# Reshaping a minibinder against the flagellar secretion chaperone FliS

The target is FliS from Actinomycetota: MYAQPQQFYRQQAAQTASPAQLVLMLYNGALAEIARAGRGLAATPVDLEDVNDCLGRAQAIVTELAVTLDHERGGKVAANLAALYDFCIDRLVTANVTKSADGLDDVAQVLVGLRDAWEQACVNTAPVAAVTG

The starting minibinder is: MEEIVEIAEKILRSGPDEEEKSELWFELFKLNQEYRKTDDPEEKRKIKKKMKEVLRKSPKYGDIFNVDDVPEEEAPELSLKIVGIIQMEFLIKR

All structures and binding effects described here are predicted by computation, and none is measured in a laboratory.

## The end of binder helix 5 and its loop

The first candidate combines S22->Q, I85->W and L91->W, and is predicted to diminish binding sharply. Binder Q22 adds contact with target V77, and binder W85 settles against target A121. Binder W91, however, trades target L69 and Y85 for P19, V23 and a hydrogen bond to T68. The binder shifts, and its I92 loses target P19, A20 and W118. The tryptophan may be displacing its neighbor, though no single swap can be blamed.

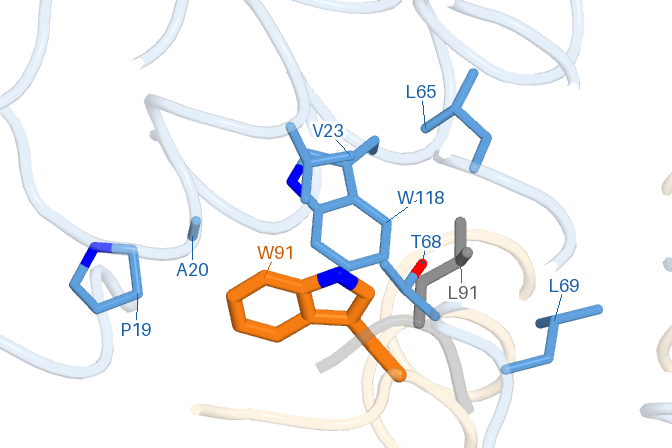
L91->W near target P19, V23, T68 and W118, with the old side chain gray, the new one orange and target residues blue. Dashes in these pictures mark polar contacts in a single prediction; the text counts only contacts that most of the models share.

Swapping L91->T, I92->Y and K93->L into the starting design leaves predicted binding about the same. The loop largely reassigns its jobs: binder L93 takes over I92's contacts with target P19, A20 and W118, while binder Y92 makes a backbone hydrogen bond with target T68. That patch stays covered, which may explain the tie. The starting sequence remains the working design.

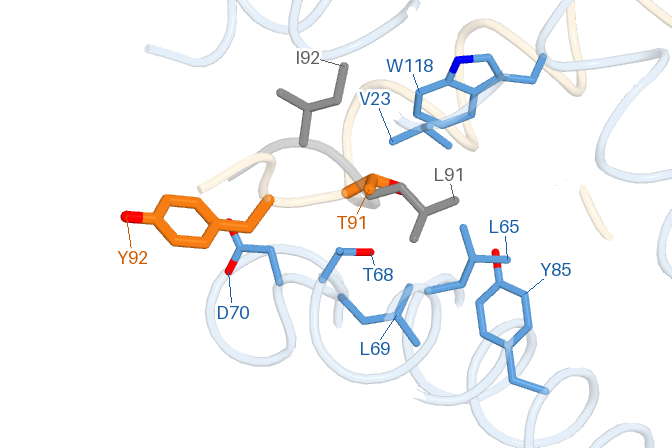
L91->T and I92->Y beside target T68, L69, Y85 and W118.

Together, I18 replacing glutamate (E18->I), F90->Y and L91->G are computed to be favorable. On binder helix 2, E18 only grazes the target, whereas I18 rests on target G74 and V77, a plausible home for a nonpolar side chain. Binder Y90 keeps the old ring's contacts with target R73, G74 and V77. Binder G91 gives up the leucine's packing, but nearby K93 gains a backbone hydrogen bond to target T68, perhaps because glycine lets the chain rearrange. The credit cannot be divided, and all three swaps enter the working design.

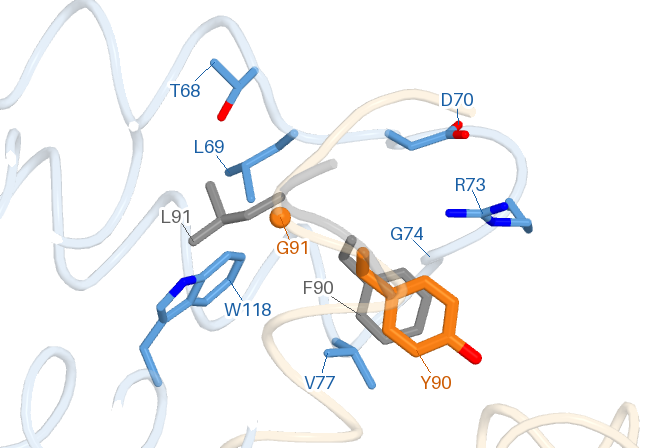
F90->Y and L91->G among target T68, L69, R73, G74 and V77.

## The contact faces of binder helices 2 and 5

On its own, W25->Y is computed to be strongly unfavorable. Binder W25 spans target N80 and L81, while tyrosine reaches only L81, and binder I18, R36 and Y90 each lose a contact. The broad double ring of tryptophan seems to help seat the whole helix.

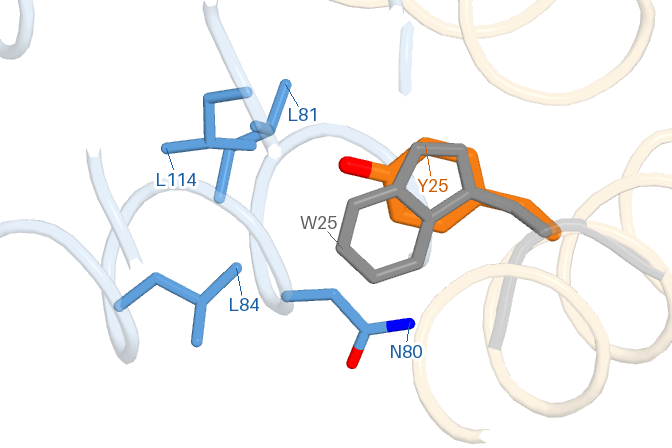
W25->Y next to target N80, L81, L84 and L114.

The next candidate, V83->W, is predicted to diminish binding greatly. Binder V83 touches only target A117, and tryptophan extends to G113 and L114. But binder F29 loses its own contact with target G113, and binder K81 loses a hydrogen bond to the backbone of target Q120. The large ring probably competes for space that is already filled.

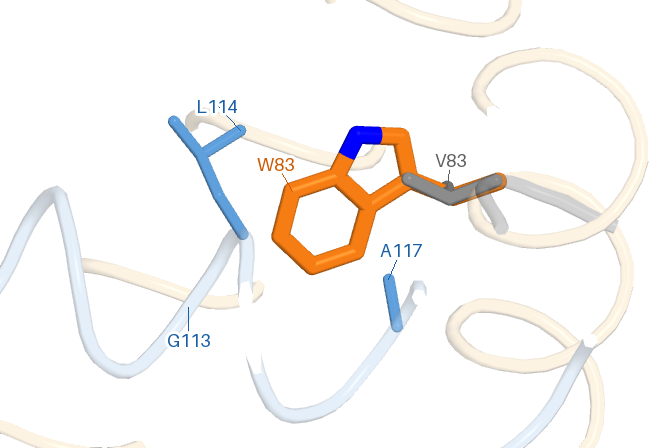
V83->W facing target G113, L114 and A117.

With S22->I, the computed effect is highly unfavorable. In the working design, binder S22 hydrogen-bonds to target N80, which an isoleucine side chain cannot do. I22 leans on target V77 instead, and binder I18 loses both target G74 and V77. A small polar residue appears to suit this spot, consistent with the earlier candidate carrying the longer glutamine.

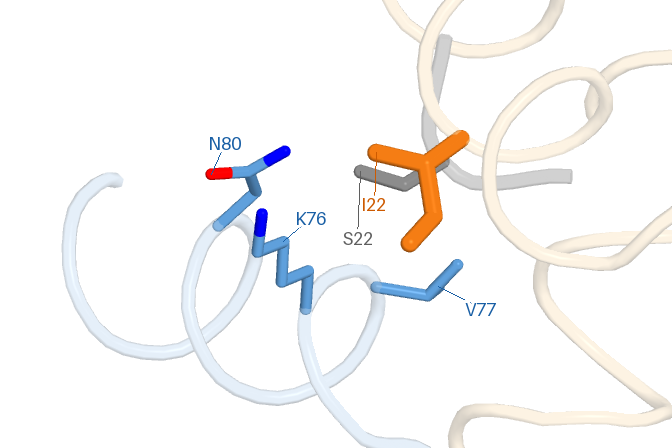
S22->I alongside target K76, V77 and N80.

A candidate carrying K21->R, L80->F and G84->A is predicted to diminish binding severely. It yields no reliable model of the complex, so its new contacts cannot be read. Beforehand, binder L80 lies against target D116, A117 and Q120, binder G84 skims target A117, W118 and A121, and binder K21 has no consistent partner. Extra bulk at 80 or 84 might hold the helices apart, but this is conjecture.

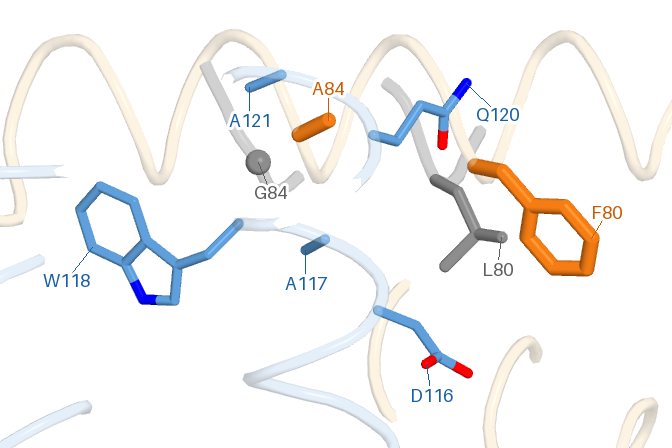
G84->A and L80->F opposite target D116, A117, W118, Q120 and A121.

## Binder rings, the tail and their surroundings

The trio I18->T, E77->S and Y90->L is computed to be unfavorable. Binder T18 loses isoleucine's packing against target G74 and V77, and binder L90 keeps only target V77 of the tyrosine's three partners. Binder E77 has little contact to lose, so thinner coverage around target G74 is the likelier cause.

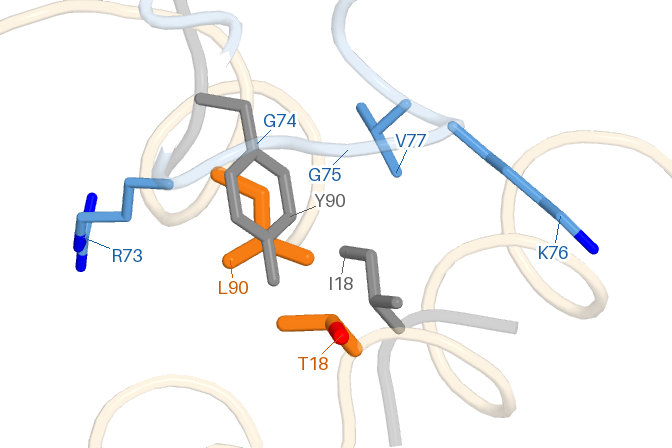
Y90->L and I18->T around the target stretch from R73 to V77.

Making F29->L, R36->S and I92->G at once is predicted to diminish binding steeply. Each swap shrinks an engaged side chain. Binder L29 retains target L114 but loses L84 and G113. Binder S36 lacks the arginine's hydrogen bonds to target Q109 and its contact with V112, and binder G92 no longer fills the space against target V23 and W118. Any of these losses could contribute.

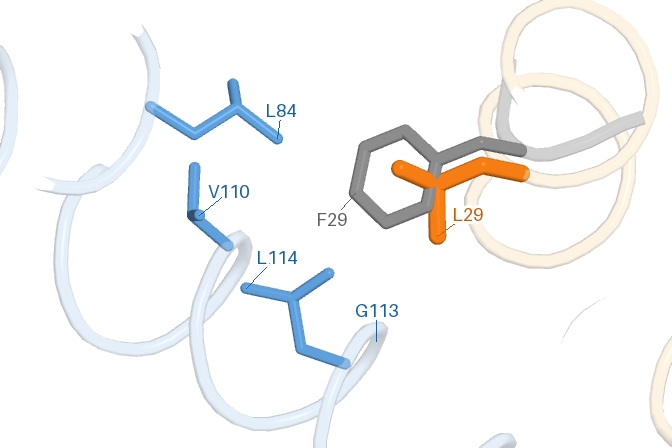
F29->L amid target L84, V110, G113 and L114.

At the binder's tip, R94->S is computed to be neutral. The arginine only brushes target D70 and R73, and serine finds no lasting partner, so little seems to depend on this side chain. The working design keeps R94.

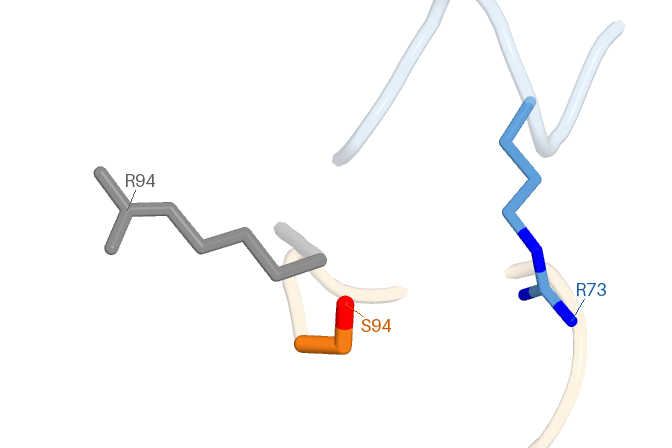
R94->S near target R73.

Tried alone, Y90->L is predicted to diminish binding. Binder L90 keeps target V77 and gains a backbone hydrogen bond with G74, but the ring's packing against target R73 and G74 disappears. Binder I18 also loses target V77. A flat aromatic ring probably covers this target loop better than a branched side chain, and this swap could account for the setback when it accompanies I18->T and E77->S.

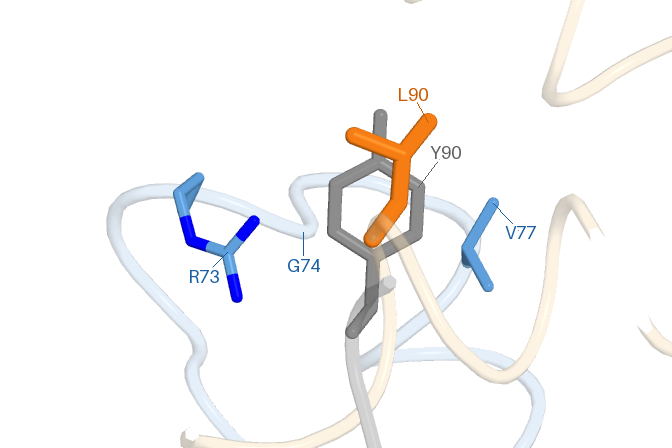
Y90->L beside target R73, G74 and V77.

The single swap F29->I is computed to be unfavorable. Like leucine before it, binder I29 reaches target L114 but misses L84 and G113. Both replacements are hydrophobic, which suggests that the ring's shape and reach matter too. Glycine has no side chain, so target G113 plausibly leaves a shallow hollow for a ring to occupy.

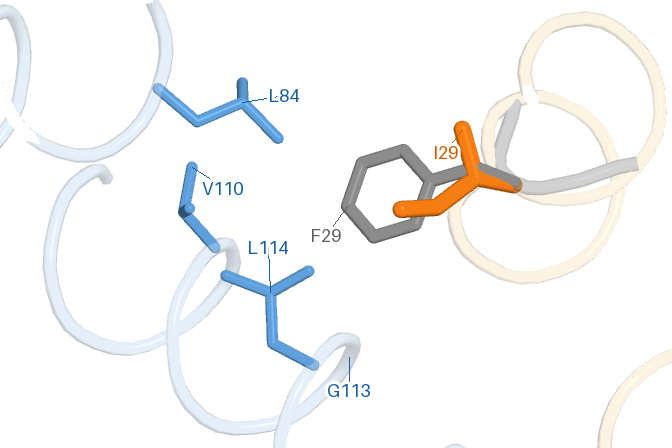
F29->I with target L84, V110, G113 and L114.

## Binder helix 5 along the target's W118 helix

The swap M88->W is predicted to diminish binding. Binder M88 fits among target A20, W118, A121 and C122, whereas tryptophan keeps only A20. Flexible methionine can presumably follow a contour that a rigid ring cannot.

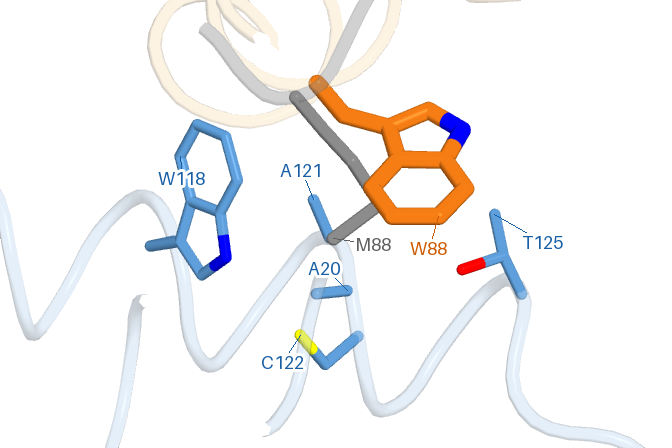
M88->W near target A20, W118, A121 and C122.

Combining I18->F, E77->D and K81->E is computed to be very unfavorable. Binder E81 hydrogen-bonds to target Q120 and N124, and the backbone of binder D77 also bonds to Q120. Meanwhile, binder F18 trades target V77 for R73, which binder Y90 stops touching. The two rings may compete, but the contacts do not clearly explain so large a drop.

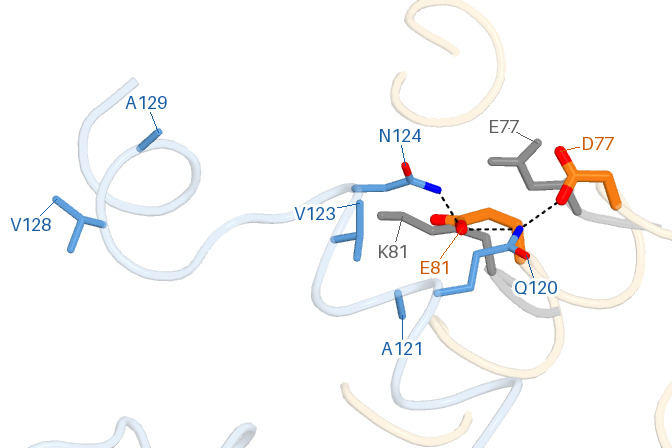
K81->E and E77->D by target Q120, V123 and N124.

The candidate with Q87->M is predicted to boost binding. Binder Q87 holds a polar amide between target L81 and W118, hydrogen-bonded to the backbone of target L114. Methionine gives up that bond and nestles against all three residues. Burying an amide costs its interactions with water, so a nonpolar chain of similar length likely suits this pocket better. Elsewhere, binder E19 gains a salt bridge with target K76, although that bridge also appears in several unfavorable candidates. M87 joins the working design.

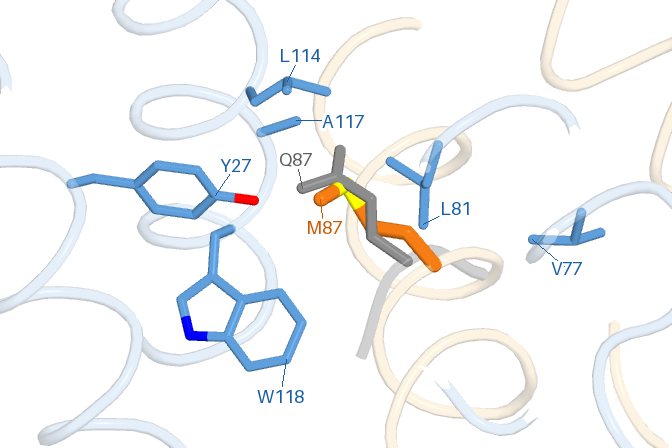
Q87->M surrounded by target Y27, L81, L114 and W118.

On this new background, L80->Q is computed to be unfavorable. Leucine presses against target D116, A117 and Q120, while glutamine scarcely reaches them, and the bridge from binder E19 to target K76 is lost. Although two of those three neighbors are polar, their carbon atoms apparently offer a surface that suits leucine.

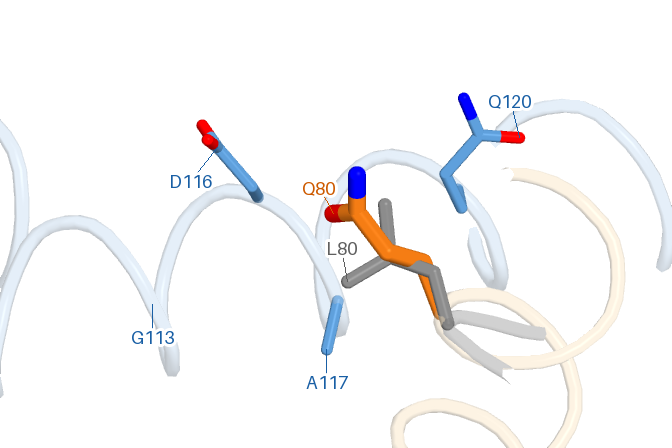
L80->Q across from target D116, A117 and Q120.

## The whole interface

The best design carries E18->I, Q87->M, F90->Y and L91->G, which together are predicted to boost binding greatly over the start: MEEIVEIAEKILRSGPDIEEKSELWFELFKLNQEYRKTDDPEEKRKIKKKMKEVLRKSPKYGDIFNVDDVPEEEAPELSLKIVGIIMMEYGIKR

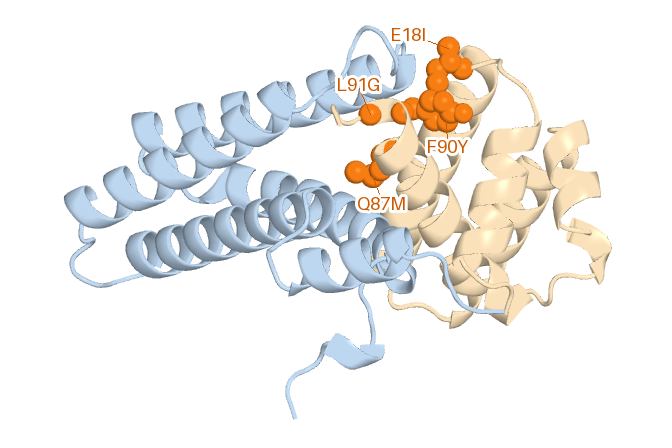
The final complex, with the target pale blue, the binder pale orange and side chains that differ from the start shown as orange spheres.

Against FliS, the predictions favor a closely fitted, mostly nonpolar face built from two helices. On binder helix 2, they favor the aromatics W25 and F29 over target L81, L84, G113 and L114, with a small polar S22 beside target N80. On helix 5, they favor leucine at 80, a compact valine at 83, flexible methionines at 87 and 88 around target W118, and an aromatic ring at 90 by target G74.

Support for binder I18 on target V77, R36 bonding to target Q109, and glycines at binder 84 and 91 is less direct, because those positions change only in combinations. The binder's tail appears more tolerant, perhaps so long as a nonpolar residue still covers target W118.

The predictions argue against tryptophan at binder 83 or 88, a larger residue at 22, a smaller ring at 25, aliphatic replacements at 29 or 90, and polar amides at 80 or 87. Extra contacts or hydrogen bonds at one position are a poor guide when neighboring residues lose theirs.